# Reading a minibinder interface through its edits

The starting design is a helical minibinder of 84 residues that lays its second and third helices against a STAS/SEC14 domain-containing protein from Clostridium. All structures and changes in binding described here are computed; none is measured.

Target sequence: MKIQKKNNMSNYSMEVIGNKAILSSKGMFSKEDAENYIKDFVTFTRSNNTSSLILVIENAELKTSFPDVKPFYEKMSELYINSNFKKKYMLMPESAIAGMQIKKLDEKFFKEIKMISNINEAI

Starting design: MSREELVEAILEALDSIERLVRIYARKIAEKFDPNSPKGKLKRKVAREFREIIREFRRRVERGDINEDALQMLRSLKAFLLSLL

Co-folded model of the target and the binder:
């Protein structure tokens, strides 16, 4: 199963490749884009046997999100943490702005999801 | 909101962000060694704000703007203010 959305200033995809669930996010997310991402993530996890998959959150080209960043990052953090993936990894964005926004996530996120610098580390 | 009001609001937000980026850049230059990891990171933030401003100015010229763009710029302004 592959979910893909191309929006005005962002795009994202969710796809199983081998034993990995690859969630790719690029550009600048509007509020609507972030809301659709959440809905699509829930659909994606319901459509796959997540316990057999390694989660890879690929944010390398993510730039930033809209003004209510904190509630959406908190909601996405909760969904990622509570998901039943075998292992969970995140590639930090190259963007300093997006990186600062992500670093405001709480300690529990960083205990559950391992930060990596390239996809080859997601084993 | 009329098209003219939207364009005016977006340009005003961009001008405001530009002024704030200049203030931010001066503070970074005063406080941090430009060769340190923290100094490099903070200068990258300033560059990224400038890149976003340039992209939105191009979008205004093309007429490729909407109320989501205005909301995003107001968000970016608020985030930049939180860094000062």
């Amino acid at each position: 199963m592959k979910i893909q959305k191309k929006n005005n200033m962002s795009n994202y995809s969710m796809e199983v490749i081998g034993n990995k669930a690859i969630l790719s996010s690029k550009g600048m997310f509007s509020k609507e884009d972030a809301e659709n991402y959440i809905k699509d993530f829930v659909t994606f996890t319901r459509s796959n046997n997540t316990s057999s998959l390694i989660l890879v959150i690929e944010n390398a080209e993510l730039k930033t999100s809209f003004p209510d960043v904190k509630p959406f990052y908190e909601k996405m953090s909760e969904l990622y943490i509570n998901s039943n993936f075998k292992k969970k990894y995140m590639l930090m964005p190259e963007s300093a702005i997006a990186g600062m926004q992500i670093k405001k996530l709480d300690e529990k996120f960083f205990k559950e999801i391992k930060m990596i610098s390239n996809i080859n580390e997601a084993i | 909101m009329s098209r003219e009001e939207l364009v005016e609001a977006i340009l005003e937000a961009l001008d405001s962000i530009e002024r704030l980026v200049r203030i931010y850049a001066r503070k970074i230059a005063e406080k941090f060694d430009p060769n340190s990891p923290k100094g490099k990171l903070k200068r990258k933030v300033a560059r990224e704000f400038r890149e976003i401003i340039r992209e939105f100015r191009r979008r205004v010229e093309r007429g490729d703007i909407n109320e989501d763009a205005l909301q995003m710029l107001r968000s970016l302004k608020a985030f930049l203010l939180s860094l000062l």

On the binder's helix 2, K44 and E48 form hydrogen bonds to the target's E94–I97 stretch, where a loop runs into a helix. Farther along, binder F56 joins M72 of helix 3 against the target's M9 and M28. Helix 3 also passes the target's T64–P67 loop and brings F79 against target I97, M100 and Q101.

Each step edits the template, meaning the best design so far, and is compared with it. Edits always name binder residues.

## Step 1: V45I+F56W+M72L+S75K

On helix 2, V45 touches target A96, and F56 meets target M9 and M28. On helix 3, M72 covers target M9 and M28–S30, while S75 lies against target F66 and P67 and hydrogen-bonds to the F66 backbone.

Predicted binding is greatly reduced, and the edits are dropped. The variant cannot be placed reliably on the target. Three side chains grow, so crowding is plausible, but no single edit can be blamed.

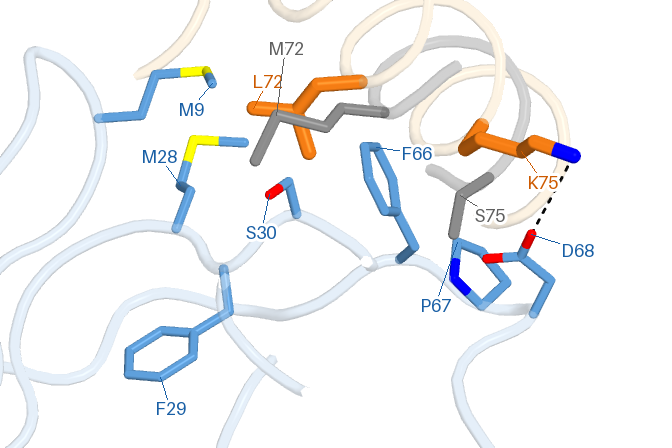
M72L and S75K near target M9, M28–S30 and F66–D68, with old side chains gray, new ones orange and target residues blue. Throughout, dashed lines are the polar contacts of just the one model drawn; the text goes by what most predictions agree on, which may be fewer bonds.

## Step 2: F56W+R59G+M72R+L76F

F56 and M72 share the target's methionine patch, M9 and M28. R59 of helix 2 hydrogen-bonds to target N8 and touches M9, and L76 of helix 3 contacts target T64.

The combination sharply reduces predicted binding and is set aside. No dependable pose emerges. Possible costs include a charge on a nonpolar patch, two larger rings and a glycine that loosens the helix.

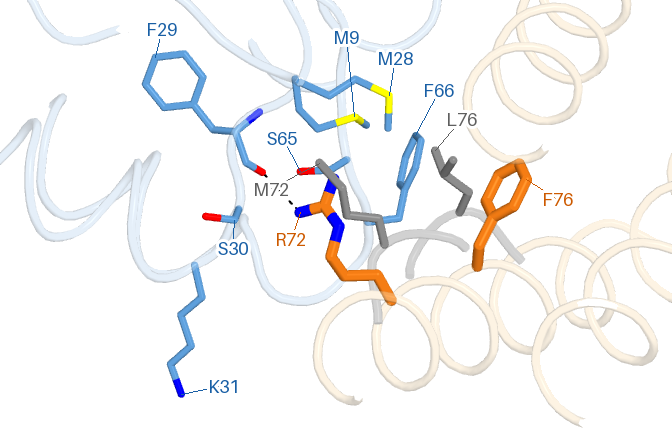
M72R and L76F with target M9, M28–K31, S65 and F66.

## Step 3: K44Y

K44, on helix 2, donates a hydrogen bond to the backbone of target E94 and rests against A96.

With tyrosine here, predicted binding is much reduced, so lysine stays. The ring keeps the A96 contact but loses the hydrogen bond. Lysine's flexible chain and charged tip probably reach the backbone oxygen in a way a rigid ring cannot.

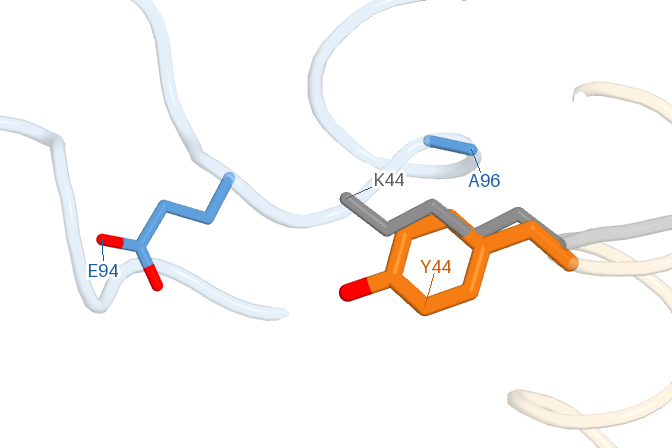
K44Y beside target E94 and A96.

## Step 4: L41R

L41 sits a turn earlier on helix 2 and only grazes target A96.

Predicted binding is reduced, and the template keeps leucine. The binder adopts a different pose, in which arginine finds no lasting partner. A long, charged side chain may suit this edge poorly, though losing so light a contact hardly explains the shift.

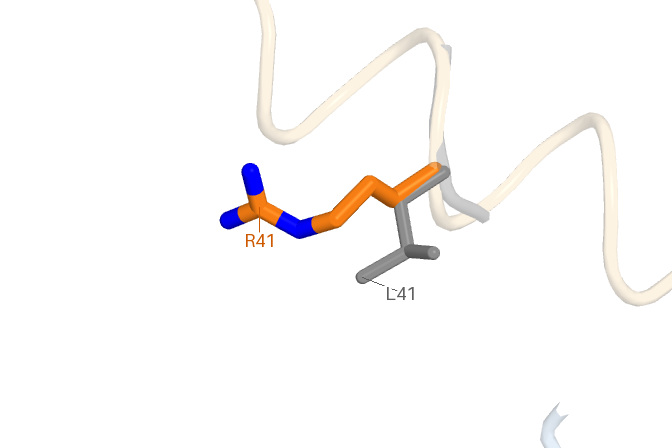
L41R, with the old binder laid onto the new pose and no target residue close enough to draw.

## Step 5: V45W+F56M+Q71V+M72D

V45 faces target A96, F56 and M72 cover the methionine patch, and Q71 of helix 3 leans on target P67.

The result is a large reduction in predicted binding, and none of these edits is kept. The binder's placement becomes uncertain. Tryptophan may be too large at 45, and aspartate would be costly to bury against methionines, but their effects cannot be separated.

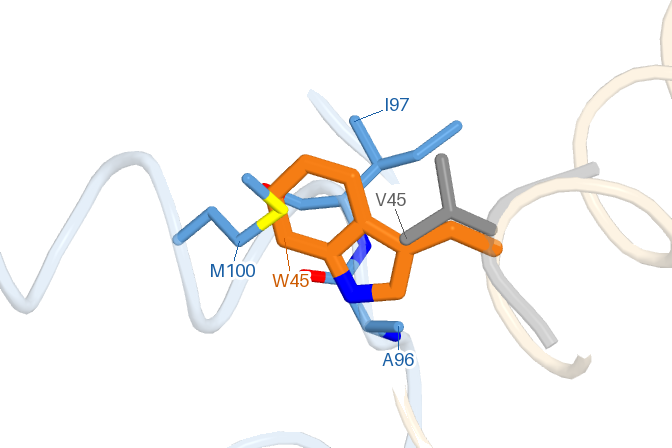
V45W near target A96, I97 and M100, with the variant laid onto the earlier design's pose.

## Step 6: E48I

E48, on helix 2, lies along target S95, A96 and I97. It hydrogen-bonds to S95 and to the backbones of the other two.

This edit alone greatly reduces predicted binding, so glutamate remains. No trustworthy pose is found. The first turn of a helix exposes backbone NH groups, and the glutamate appears to cap those of the target. Isoleucine cannot accept such hydrogen bonds.

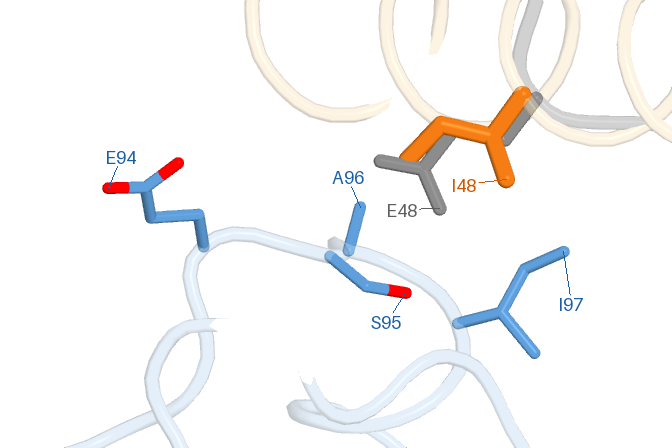
E48I near target E94–I97, with the variant laid onto the earlier design's pose.

## Step 7: V45A

V45 lies between K44 and E48 on helix 2, against target A96.

Predicted binding is improved, and V45A enters the template. Alanine touches target M100 instead, while binder Q71 and S75 lose contact with target P67. The smaller side chain may let the helices settle together more comfortably, and alanine also favors a helix more than valine does.

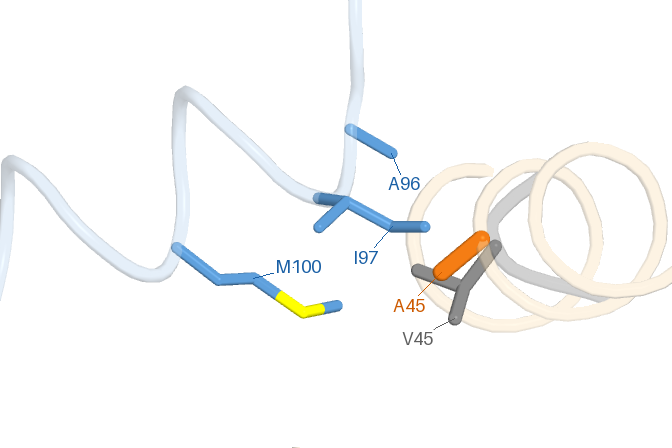
V45A with target A96, I97 and M100.

## Step 8: F56Y

The ring of F56 rests on target M9 and M28.

Adding a hydroxyl leaves predicted binding strongly reduced, and phenylalanine is retained. Tyrosine only brushes the two methionines. Binder I52 loses target M28, binder S75 loses target F66, and binder M72 trades target S30 for P67. The patch probably has no comfortable place for the polar group, and the disturbance spreads to neighboring contacts.

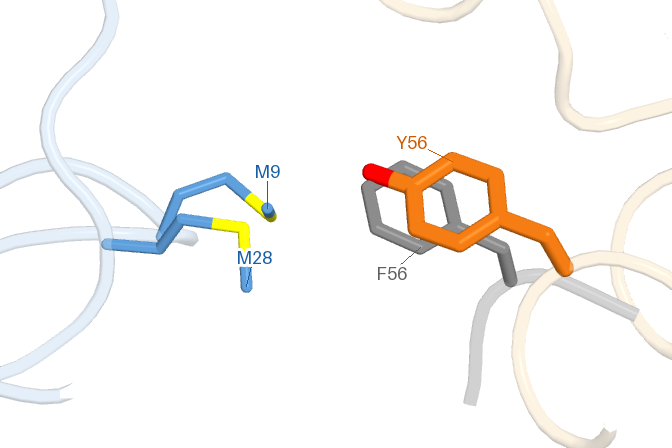
F56Y next to target M9 and M28.

## Step 9: Y24L+E48Q+R59L+Q71L

Y24, on helix 1, lightly touches target M100. The other three residues make hydrogen bonds: E48 to target S95–I97, R59 to target N8, and Q71, in this template, to the target's D68.

Predicted binding is heavily reduced, leaving the template as it is. The variant has no reliable pose. The leucines at 59 and 71 cannot make side-chain hydrogen bonds, and glutamine lacks the charge that suits a helix cap. Any of these losses could contribute.

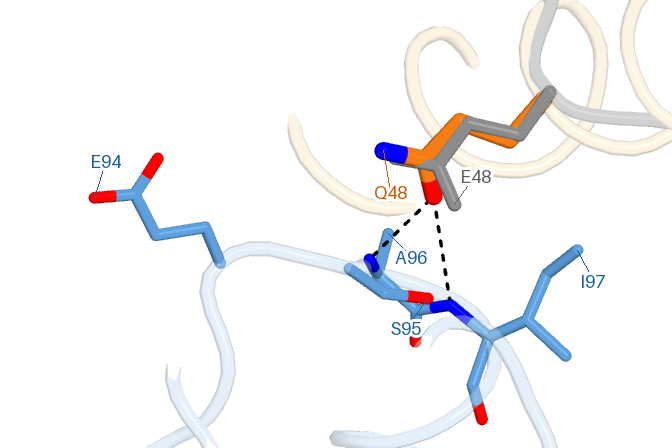
E48Q beside target E94–I97.

## Step 10: K44W

In the current template, K44 still bonds to the backbone of target E94 and touches A96.

Tryptophan greatly reduces predicted binding and is not adopted. Like tyrosine, it keeps the A96 contact without the hydrogen bond. Binder A45 also loses target M100, although binder S75 regains target P67. Both aromatic substitutions suggest that bulk cannot replace lysine's polar interaction.

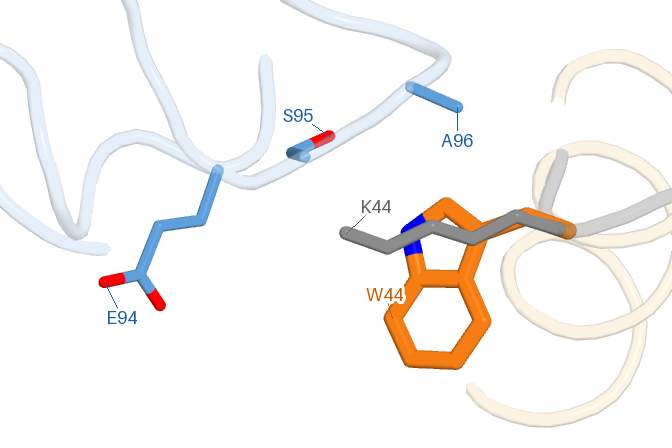
K44W with target E94, S95 and A96.

## Step 11: F79L

F79, on helix 3, now spans target P67, I97, Q101 and K104.

Predicted binding is reduced, so F79 stays. Leucine holds on to Q101 alone. It is still hydrophobic, but apparently too small to bridge the surface that the ring covers.

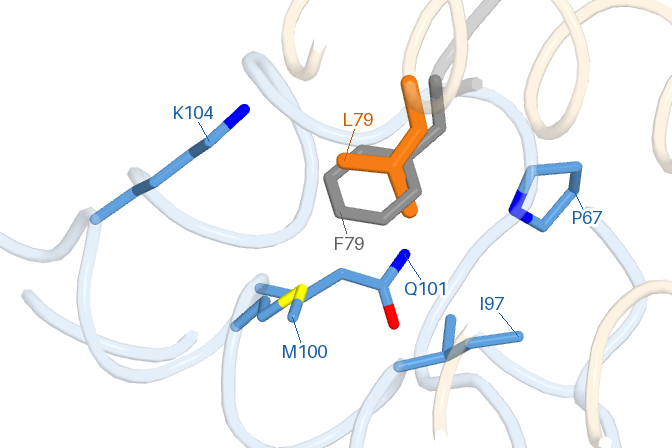
F79L among target P67, I97, M100, Q101 and K104.

## Step 12: S75G

In this template, S75 of helix 3 touches the target's F66 and D68 and hydrogen-bonds to the latter.

Removing the side chain leaves predicted binding essentially unchanged, and the edit is not carried forward. Glycine just skims target F66 and P67. The serine's hydrogen bond seems to add little, perhaps because water can satisfy the same groups.

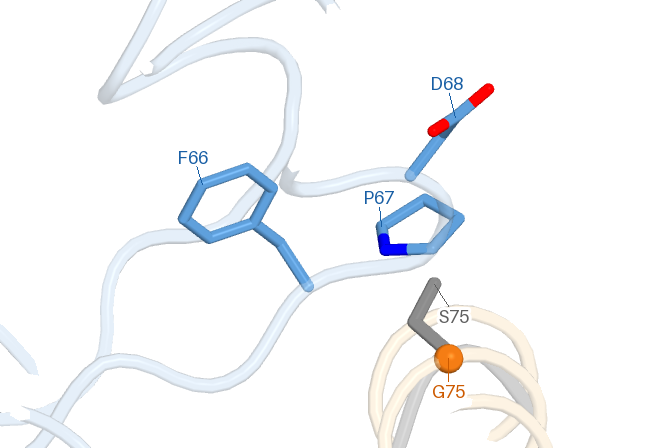
S75G near target F66, P67 and D68.

## Step 13: K77R

K77 lies on helix 3 and has no persistent contact with the target.

Predicted binding is about the same, and the template keeps lysine. Arginine finds no steady partner either. Exchanging one positive side chain for another outside the interface probably changes little that the target encounters.

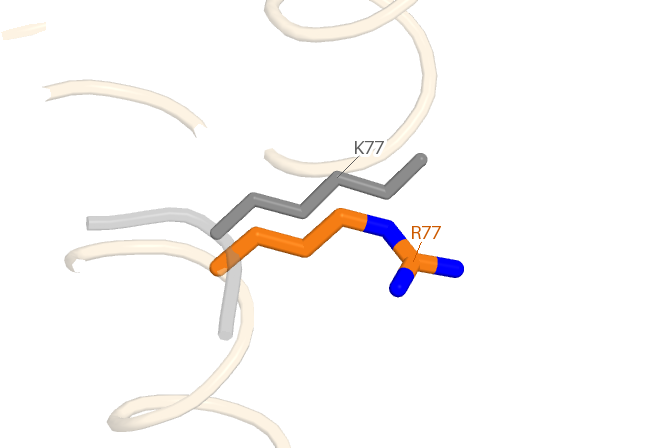
K77R, with no target residue close enough to draw.

## Step 14: L81E

L81, near the end of helix 3, also makes no regular target contact.

There is no appreciable change in predicted binding, and leucine remains. Glutamate likewise stays clear of the target, which likely explains why even a new charge is tolerated.

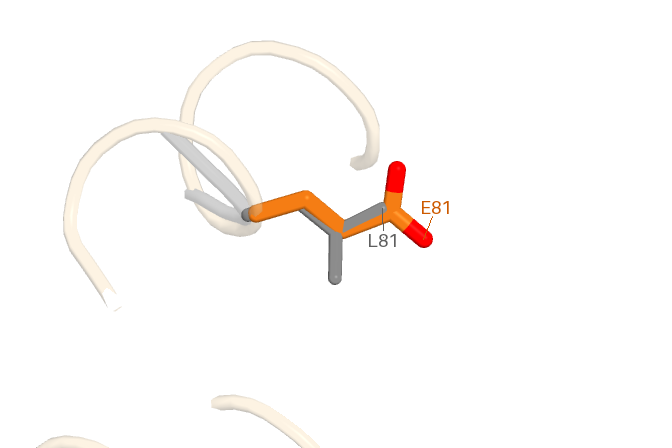
L81E, with no target residue near enough to appear.

## Step 15: R62A+M72I+S75G+L76A

R62, on helix 2, has no lasting target contact. On helix 3, M72 touches target M9, M28, S30 and F66, S75 meets the target's F66 and D68, and L76 grazes target F66.

Together these edits improve predicted binding, and all four join the template. I72 contacts target M9, M28 and F29. G75 skims target S65–P67, A76 skims S65, and A62 remains out of contact. Binder D68 and Q71 gain target S30, and binder A69 gains target M9. Meanwhile binder I52 loses its firm contact with target M28, and binder R59 its contact with target M9.

Shorter side chains may let the start of helix 3 approach the target more closely. S75G alone was neutral, so the gain presumably needs at least one of the other edits, but which is unresolved.

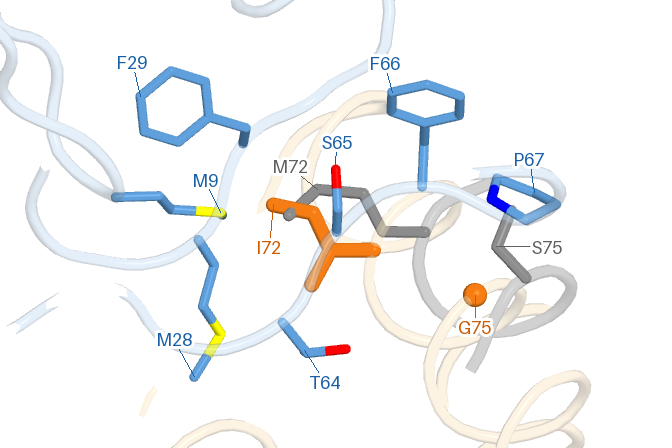
M72I and S75G with target M9, M28, F29 and T64–P67.

## Step 16: A45K

A45 presents its methyl group to target M100.

Lysine brings a steep reduction in predicted binding, so alanine stays. The variant cannot be positioned with confidence. A long, charged residue probably does not fit this close, nonpolar contact, in keeping with the earlier preference for alanine over valine.

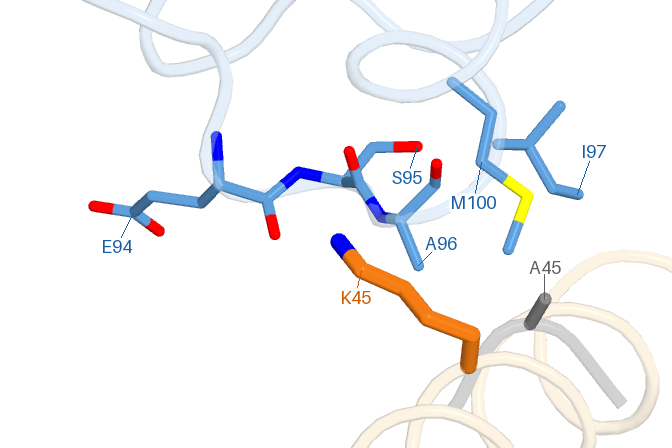
A45K near target E94–I97 and M100, with the variant laid onto the earlier design's pose.

## Step 17: E48L+F49M+I52Q+D64E

On helix 2, E48 bonds to target S95–I97, F49 contacts target I97, and I52 brushes target M28, T64 and I97. D64, in the following loop, hydrogen-bonds to target N8.

Predicted binding is greatly reduced, and the edits are discarded. The binder takes another pose, with L48 grazing target A98, M49 against target I102, and E64 without a steady partner. Q52 touches target I102 and bonds to the backbones of M100 and I102. Losing the glutamate cap is a plausible cause, given step 6, although the other edits may contribute.

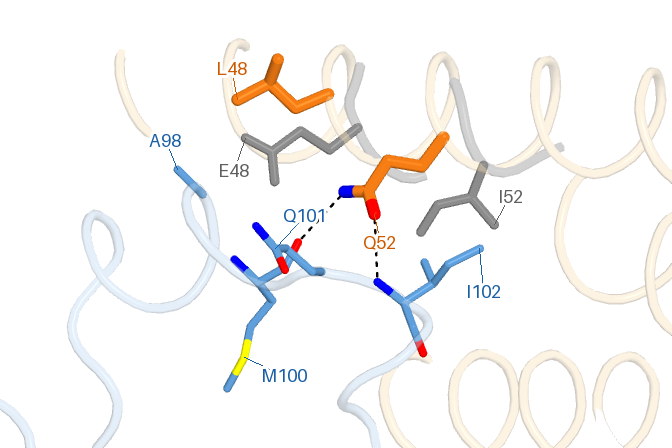
E48L and I52Q near target A98 and M100–I102, with the old binder laid onto the new pose.

## The final design

The best design is the template from step 15, carrying V45A+R62A+M72I+S75G+L76A. Its predicted binding is greatly improved over the start, and its interface is modelled with confidence.

Final sequence: MSREELVEAILEALDSIERLVRIYARKIAEKFDPNSPKGKLKRKAAREFREIIREFRRRVEAGDINEDALQILRGAKAFLLSLL

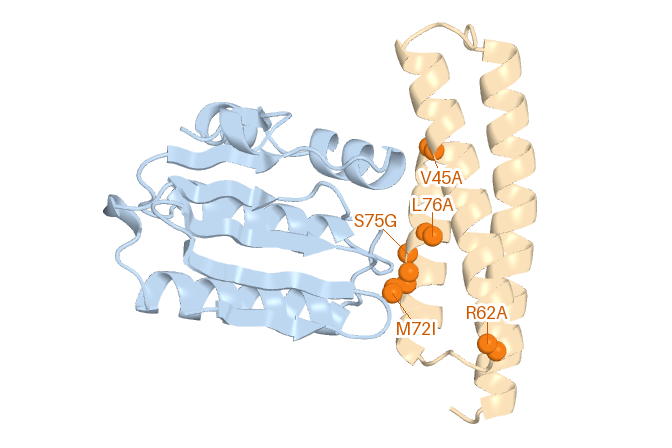
The whole final complex, with the target pale blue, the binder pale orange and the side chains that differ from the start as orange spheres.

## What this target wants from a binder

The predictions favor polar anchors at the target's E94–I97 stretch: lysine at binder position 44 for the E94 backbone, and glutamate at 48 for the start of the target helix. Between them, position 45 does best with a small alanine facing target M100, and leucine is preferred to arginine at nearby position 41.

They also favor phenylalanine at binder 56, against the target's M9 and M28, and at binder 79, against target I97, M100 and Q101. On helix 3, a compact hydrophobic isoleucine at 72 with small residues at 75 and 76 is favored, though only as a group that also includes R62A. Positions 77 and 81 tolerate the substitutions tried.

The changes to avoid, by these predictions, are aromatic rings at 44, a long charged side chain at 45, loss of the carboxylate at 48, a hydroxyl on the ring at 56, and a smaller side chain such as leucine at 79.